Designing a minibinder against Brevibacillus RusA

The target is the endodeoxyribonuclease RusA from Brevibacillus, possibly one domain of it: MQRLIIPLLMEKRRRNKTTRKMENIWVVPSWNHLYTIVKNAPTLGKWGELYKQRVAEAAVEWAMDNDWVMIETRKVILRTWIYWNDAREKDCHNTDKAWADALEGILYRNDSQALIQYQDFQIDRSNPRIEIEPIVGGLIIRDTPARKNKPSKNQMAIKF

The starting design is a 76-residue minibinder: GLSPSEIRQQLYRRAKYVLASMVYDAIGEPGFADFQRLAFKKARELREAAETSTIEELKKLIEESVAIVQEGYLAL

Predicted complex (target, then binder):
Amino acid sequence: MQRLIIPLLMEKRRRNKTTRKMENIWVVPSWNHLYTIVKNAPTLGKWGELYKQRVAEAAVEWAMDNDWVMIETRKVILRTWIYWNDAREKDCHNTDKAWADALEGILYRNDSQALIQYQDFQIDRSNPRIEIEPIVGGLIIRDTPARKNKPSKNQMAIKF
Amino acid sequence: GLSPSEIRQQLYRRAKYVLASMVYDAIGEPGFADFQRLAFKKARELREAAETSTIEELKKLIEESVAIVQEGYLAL
């Protein structure tokens, strides 16, 4: 099984504090980069949505190439290698909320199934990225009565 | 130009892109897992056909496979 490769960097536009001109920057996604305030609550911004879309697109293609059908109920272990874009000190876990959320519906139904296991990191300035080896793990014991009450075909047809 | 094998690989890659696009658009729909299995099965069949069939046979299989998967997508 080949590794899933997803982007490390998120595109963002901001006003340069010195020149006051708009600029494109590429940043490691973090809470402060992903969210903006809407109606007094943190909400994922458009740059965060775009980042998650790029992760999801890579994951769908990988899943098709590797015959990975979404794992409904088992744990999914995500063995993870990070290839940083520079030598600055960074926390590995600052990125994983964004890309782990983006893998919902593709690798697993809910990110609570995901166990992220950081294996290593190194610097690769020419090709910053995250490499993931997904592994199907053991069962998760859950209360599931609500999932047994799926809508009927007639109710779902109304959605068309 | 391209060899027959290279042409078949290009046809397969284009078909795979179309199938992947439908899978991406279907994420989260009820019945997604069954649709995903259908699309992945067709993608695997086309990958094998790209190595074993003629260009004309592959084009026909692509048309048929995309139509089947598209029908499954529209039924979600």
């Amino acid at each position: 099984m080949q590794r899933l490769i997803i982007p490390l960097l998120m595109e963002k536009r901001r006003r340069n504090k010195t020149t006051r001109k708009m600029e494109n920057i590429w940043v490691v996604p973090s809470w402060n980069h992903l969210y903006t305030i809407v109606k007094n609550a943190p909400t994922l911004g458009k740059w965060g949505e775009l980042y998650k879309q790029r992760v999801a697109e890579a994951a769908v293609e990988w899943a098709m190439d590797n015959d990975w059908v979404m794992i409904e109920t088992r744990k999914v272990i995500l063995r993870t290698w990070i290839y940083w874009n520079d030598a600055r000190e960074k926390d590995c876990h600052n990125t994983d909320k964004a890309w782990a959320d983006a893998l919902e519906g593709i690798l697993y139904r809910n990110d609570s199934q995901a166990l992220i296991q950081y294996q290593d990191f190194q610097i690769d300035r020419s090709n910053p990225r995250i490499e993931i080896e997904p592994i199907v793990g053991g069962l998760i014991i859950r209360d599931t009565p609500a999932r047994k009450n799926k809508p009927s075909k007639n109710q779902m047809a109304i959605k068309f | 130009g391209l060899s027959p094998s290279e042409i078949r690989q290009q046809l397969y890659r284009r078909a795979k892109y179309v199938l992947a696009s439908m899978v991406y658009d279907a994420i989260g729909e009820p019945g997604f897992a069954d649709f995903q299995r259908l699309a992945f099965k067709k993608a695997r069949e086309l990958r094998e056909a790209a190595e074993t069939s003629t260009i004309e046979e592959l084009k026909k299989l692509i048309e048929e496979s995309v139509a089947i998967v598209q029908e499954g997508y529209l039924a979600l």

The site on the target comprises the helical residues Gln53, Ala56, Glu57, Val60, Ala63, Met64 and Asp65, and the loop residues Asp67, Trp68, Val69, Met70, Glu72, Gly105 and Ile106. The binder faces it with its first two helices and the loop between them. All structures and outcomes here are computed, and none has been checked by experiment. Each step changes the parent, meaning the best design so far, and is compared with it.

Is predicted binding to the target worse or better with Ala20→Gly and Val23→Tyr? Worse. In the parent, these residues of the first helix rest on the target's Met64 and Val60, respectively, whereas the variant has no reliable placement. Glycine tends to loosen a helix and tyrosine may be too large here, but their effects cannot be separated. Neither change is kept.

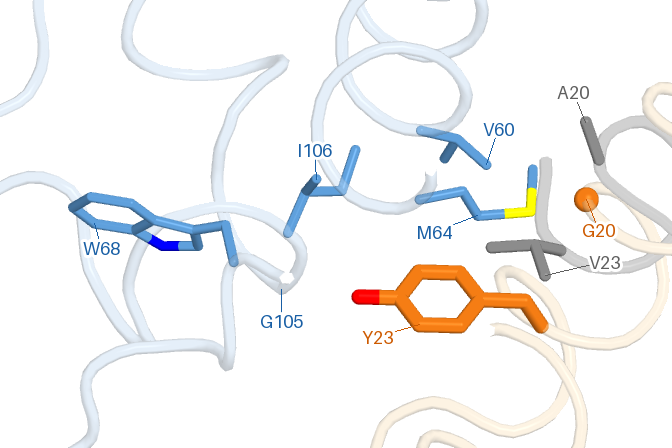
Ala20→Gly and Val23→Tyr near target Val60, Met64 and Trp68, with old side chains in gray, new ones in orange and target residues in blue. Here and below, any dashes link polar atoms that lie close in one sampled model; some don't hold up in repeat predictions, and the text doesn't count them.

If Gln36→Leu and Phe40→Met went into the binder, would the modelled complex be more or less stable? About equally stable. In the second helix, methionine keeps phenylalanine's contacts with target Ala63, Met64, Asp67 and Trp68. Leucine gives up glutamine's hydrogen bonds to the backbone of target Trp68 and Met70, and its contact with Val69, only grazing Gly105. The binder shifts, losing some contacts elsewhere while its Arg47 gains a salt bridge to target Asp67. Gains and losses may cancel, and the parent stays.

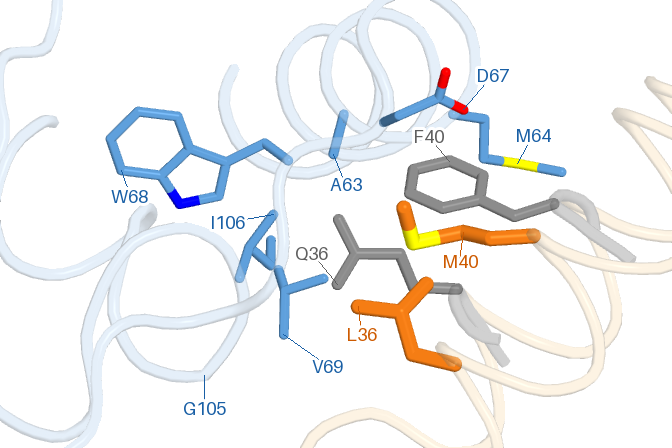
Gln36→Leu and Phe40→Met beside target Ala63, Met64, Asp67, Trp68, Val69 and Gly105.

Is Phe32→Arg likely to make the binder stickier toward the target? No, it is predicted to be less sticky. Phe32, in the second helix, only brushes target Gly105, yet with arginine the model cannot settle on a binding position. So light a contact explains little, though a charge may be unwelcome near target Met70 and Ile106. Phenylalanine stays.

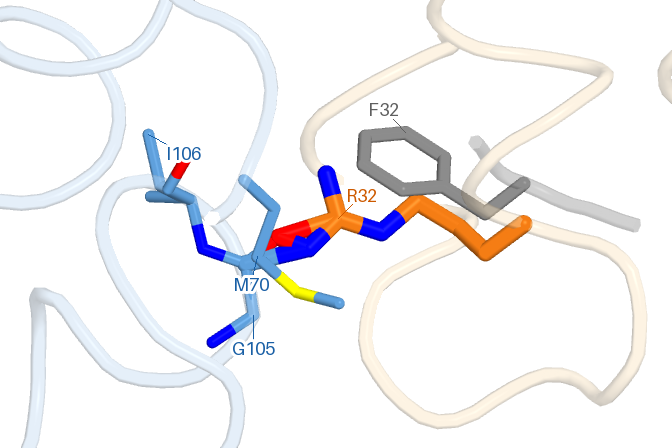
Phe32→Arg near target Met70, Gly105 and Ile106.

Hypothetically, would Leu19→Lys make this binder worse at binding the target or better? Far worse, by prediction. Leu19 in the first helix lies against target Met64, and the lysine variant finds no convincing fit. Methionine offers a greasy surface and nothing to balance a charge, which probably makes leucine the better partner. The change is dropped.

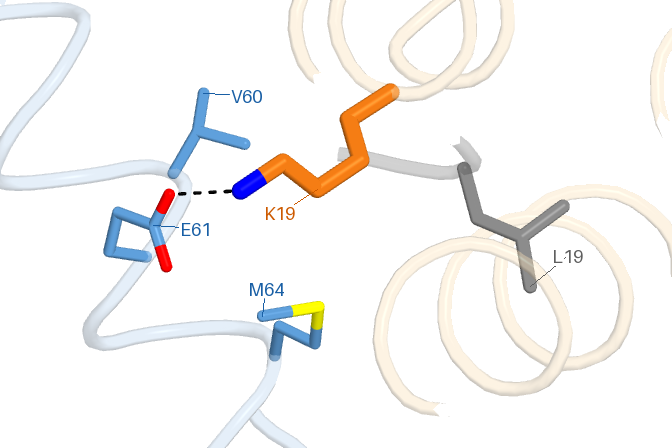
Leu19→Lys beside target Val60, Glu61 and Met64.

Is predicted binding worse or better with Ala43→Trp? Far worse. Ala43 meets target Met64 from the second helix, and with tryptophan the binder's placement becomes uncertain. A spot suited to a methyl group probably has no room for a double ring. Alanine remains.

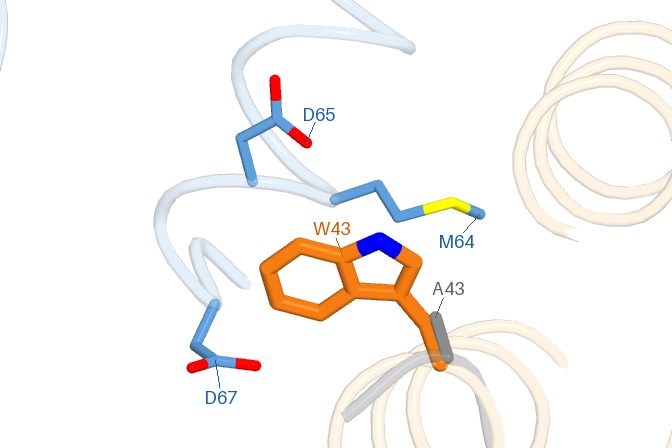
Ala43→Trp near target Met64, Asp65 and Asp67, with the variant laid onto the parent's pose.

If Phe40→Lys went into the binder, would the modelled complex be more or less stable? Much less stable. Phenylalanine sits against target Ala63, Met64, Asp67 and Trp68, while lysine yields no dependable complex. Although the acidic Asp67 is close, the likely cost of burying a charge beside Met64 seems to outweigh any attraction. The parent is unchanged.

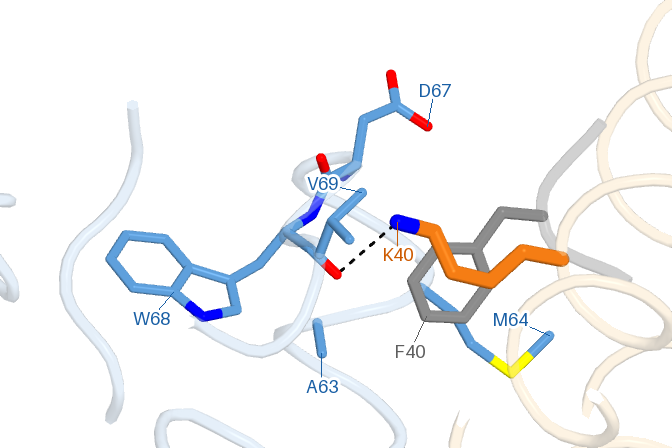
Phe40→Lys among target Ala63, Met64, Asp67, Trp68 and Val69.

Is Val23→Glu likely to make the binder stickier? No, the prediction is less sticky. Val23 makes a nonpolar contact with target Val60, and glutamate leaves the binding position unresolved. Together with the earlier tyrosine variant, which also carried Ala20→Gly, this suggests a preference for a compact hydrophobic side chain. Valine is retained.

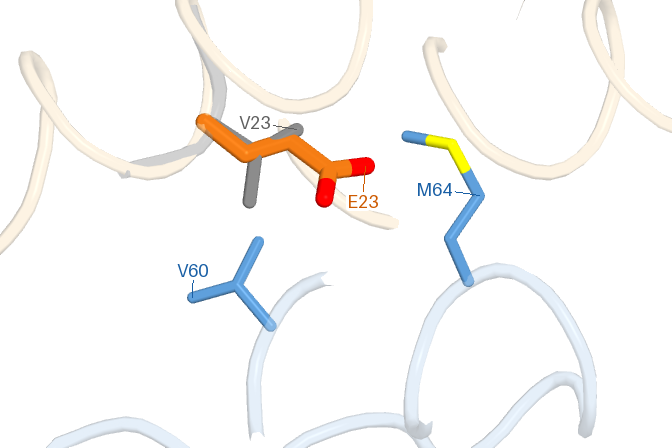
Val23→Glu near target Val60 and Met64, with the variant laid onto the parent's pose.

Hypothetically, would Ser5→Ala and Glu29→Ser make this binder worse at binding or better? Better, in the model. Position 5 is in the first helix and position 29 in the loop after it, and neither touches the target steadily before or after. The binder shifts on the target, but the contacts do not explain the gain, and neither change can be credited alone. Both are carried into the new parent.

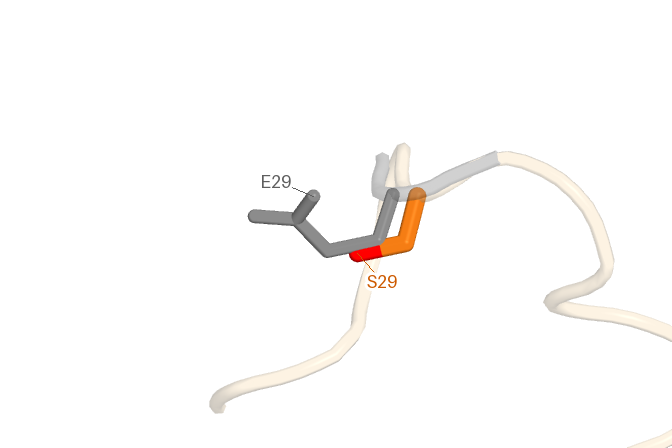
Glu29→Ser, with no target residue close enough to be drawn.

Is predicted binding worse or better with Gln70→Glu? Neither; it is about unchanged. This binder position in the third helix has no lasting contact with the target as either residue. The binder moves, but the added charge seems to matter little away from the interface. The change is not kept.

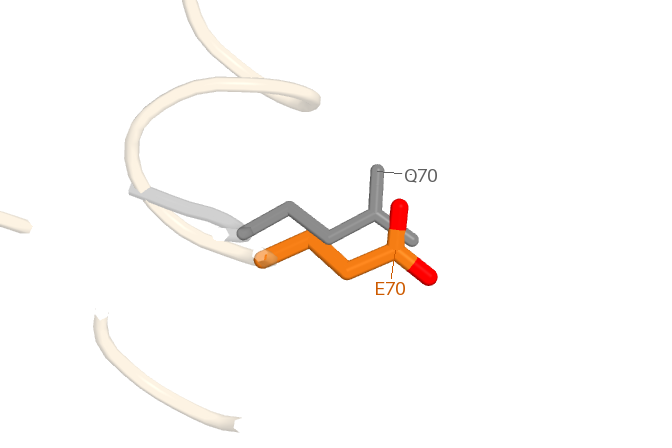
Gln70→Glu, with no target residue near enough to be shown.

If Ile27→Phe went into the binder, would the modelled complex be more or less stable? Much less stable. Ile27, in the binder's loop, nestles against target Gly105 and Ile106, and the phenylalanine variant cannot be placed with confidence. Both side chains are hydrophobic, so shape is the likely issue: a broad, rigid ring may not fit where the branched chain does. Isoleucine stays.

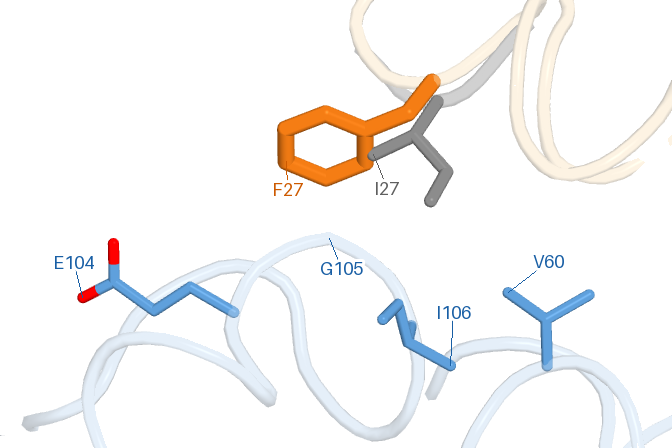
Ile27→Phe near target Val60, Glu104, Gly105 and Ile106, with the variant laid onto the parent's pose.

Is Phe40→Thr likely to make the binder stickier? Yes, it is predicted to be much stickier. In this parent, phenylalanine touches target Ala63, Met64 and Asp67, and threonine keeps the contacts with Met64 and Asp67. The binder's Gln36 also gains a hydrogen bond to the backbone of target Ile106. A smaller, uncharged side chain may let the second helix sit more snugly, which would fit the earlier results with long methionine and charged lysine. Thr40 joins Ala5 and Ser29 in the new parent.

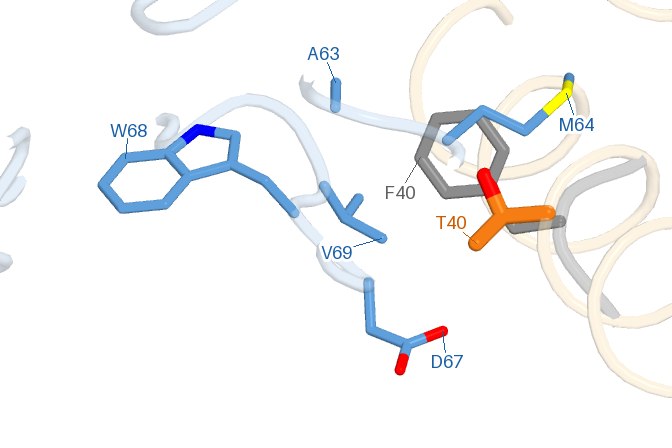
Phe40→Thr beside target Ala63, Met64, Asp67, Trp68 and Val69.

Hypothetically, would Ala33→Asn and Arg37→Ala make this binder worse at binding or better? Worse, as predicted. In the second helix, Ala33 only skims target Val69, Met70 and Glu72, whereas asparagine presses on Val69 and Met70 and hydrogen bonds to the Met70 backbone and to Glu72. However, alanine at 37 gives up most of arginine's contact with Val69, and binder Gln36 loses its bond to target Ile106. The new bonds apparently do not repay these losses, though neither change is isolated. Both are discarded.

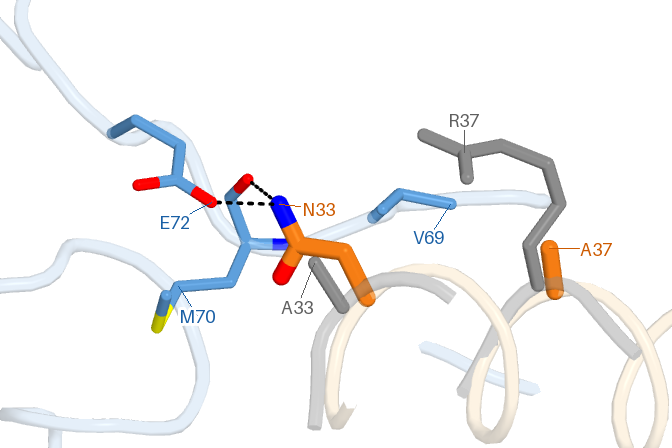
Ala33→Asn and Arg37→Ala beside target Val69, Met70 and Glu72.

Is predicted binding worse or better with Phe32→Asn? Far worse. In the current parent, Phe32 leans on target Met70, and asparagine trades that for a hydrogen bond to the backbone of target Gly105. The binder's Lys16 and Ala20 also stop resting on Met64, and its Tyr24 leaves Val60. The ring may help seat the whole binder in a way that a polar group cannot. The parent stands.

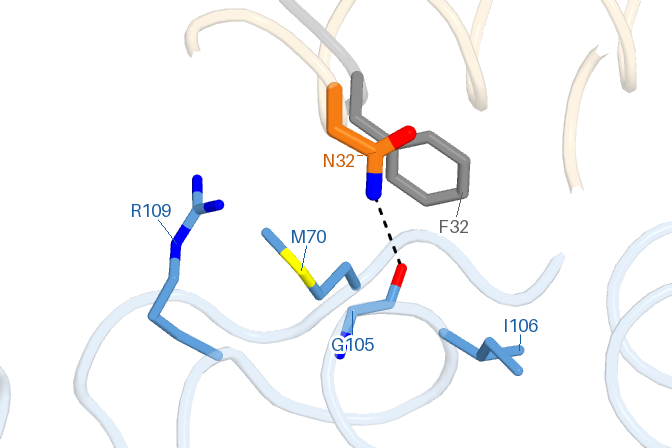
Phe32→Asn near target Met70, Gly105, Ile106 and Arg109.

If Arg37→Phe went into the binder, would the modelled complex be more or less stable? About equally stable. Phenylalanine covers target Val69 as arginine does and also reaches Asn154, near the end of the target chain, to which binder Asp34 gains a hydrogen bond. These additions bring no clear benefit. Covering Val69 may matter more here than carrying a positive charge. Arginine is kept.

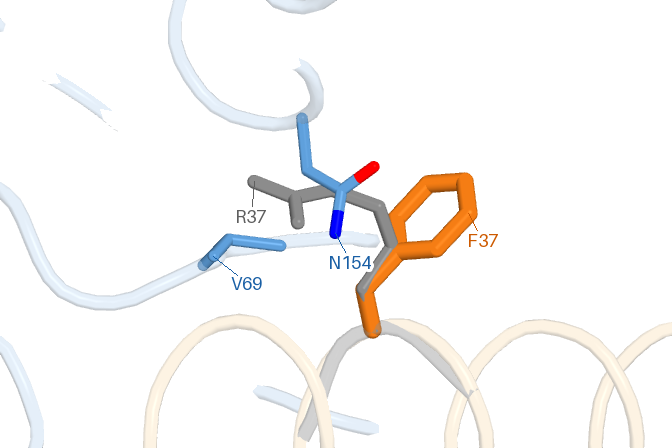
Arg37→Phe beside target Val69 and Asn154, with the parent laid onto the new pose.

Is Phe32→Gln likely to make the binder stickier? No, it is expected to be much less sticky. Like asparagine, glutamine exchanges the contact with target Met70 for a hydrogen bond to the Gly105 backbone. The binder's Lys16, Leu19 and Ala20 lose their packing against target Met64. Arginine, asparagine and glutamine all fall short, which points to a need for hydrophobic bulk here. The change is set aside.

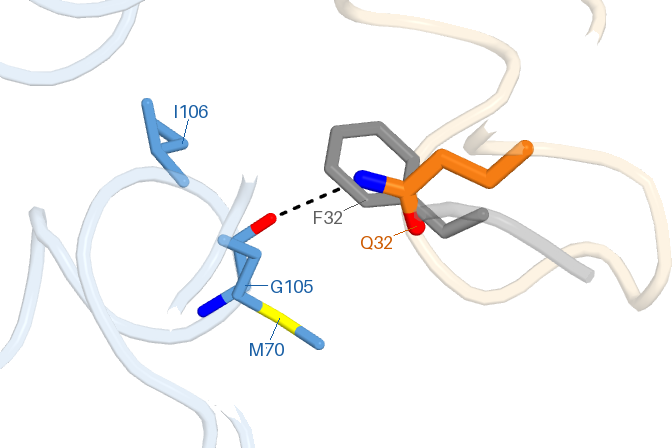
Phe32→Gln near target Met70, Gly105 and Ile106.

Hypothetically, would Ala39→Gly make this binder worse at binding or better? Worse, according to the model. Both residues make only glancing contact with target Met64, so the contacts do not account for the difference. Glycine's flexibility may weaken the second helix, which carries much of the interface. Alanine stays.

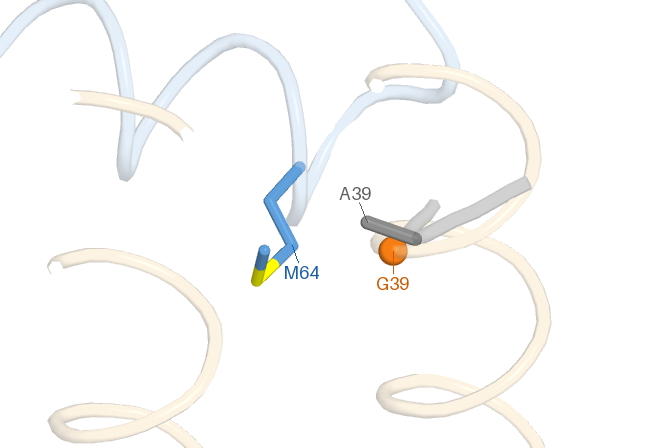
Ala39→Gly near target Met64.

Is predicted binding worse or better with Gln36→His and Arg37→Asp? Far worse. In the parent, Gln36 hydrogen bonds to the backbone of target Trp68, Met70 and Ile106, and both binder residues lie against Val69. The variant has no trustworthy placement. Histidine may not match glutamine's reach, and short, charged aspartate is probably a poor cover for valine, but the two effects cannot be told apart. Neither change is kept.

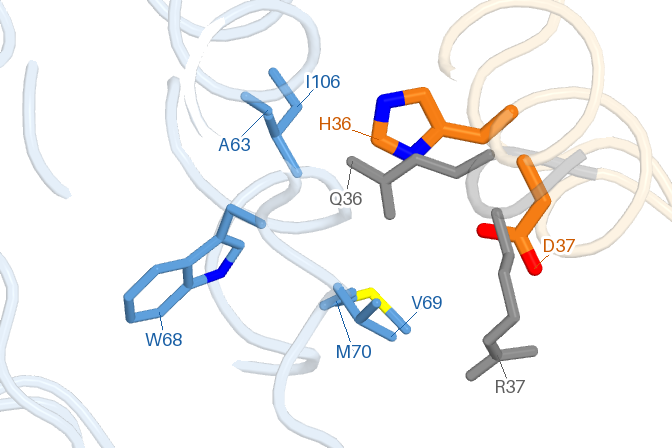
Gln36→His and Arg37→Asp near target Trp68, Val69, Met70 and Ile106.

The best design overall carries Ser5→Ala, Glu29→Ser and Phe40→Thr. Its modelled interface is confident, and it is predicted to bind far better than the starting design.

Its sequence is: GLSPAEIRQQLYRRAKYVLASMVYDAIGSPGFADFQRLATKKARELREAAETSTIEELKKLIEESVAIVQEGYLAL

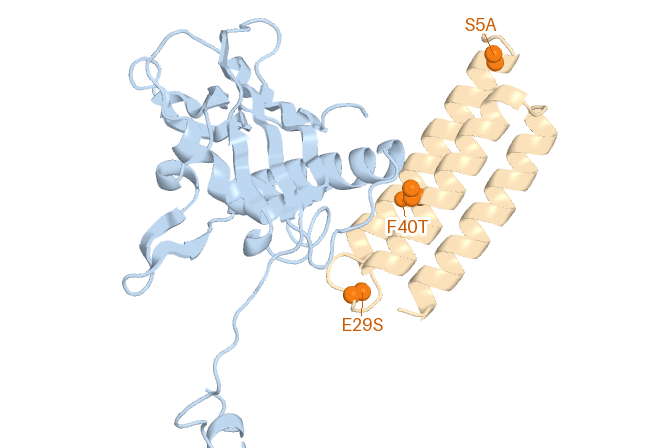
The whole final complex, with the target in pale blue, the binder in pale orange and the side chains that differ from the start as orange spheres.

The predictions favor a close, largely nonpolar fit around the target's Val60 and Met64. On the binder, that means leucine at 19, compact hydrophobic valine at 23, and small residues at 20 and 43, with Tyr24 spanning target Ala56, Glu57 and Val60. At 40, small, uncharged threonine is strongly preferred to phenylalanine. Binder Lys16 and Arg44 form salt bridges to target Asp65 and Asp67, though neither position is varied.

Along the target's loops, the predictions favor branched Ile27 against Gly105 and Ile106, hydrophobic Phe32 against Met70, and a large side chain at 37, arginine or phenylalanine, over Val69. Gln36 supplies hydrogen bonds to the target's backbone, although an early variant with leucine there and methionine at 40 does about as well without them. Ala5 and Ser29 help as a pair, for reasons the contacts leave open.

The predictions argue against charges at binder positions 19, 23, 32 and 40, large rings at 27 and 43, polar replacements for Phe32, and glycine in the helices facing the target. A new hydrogen bond is no assurance of better predicted binding when it comes at the expense of hydrophobic packing.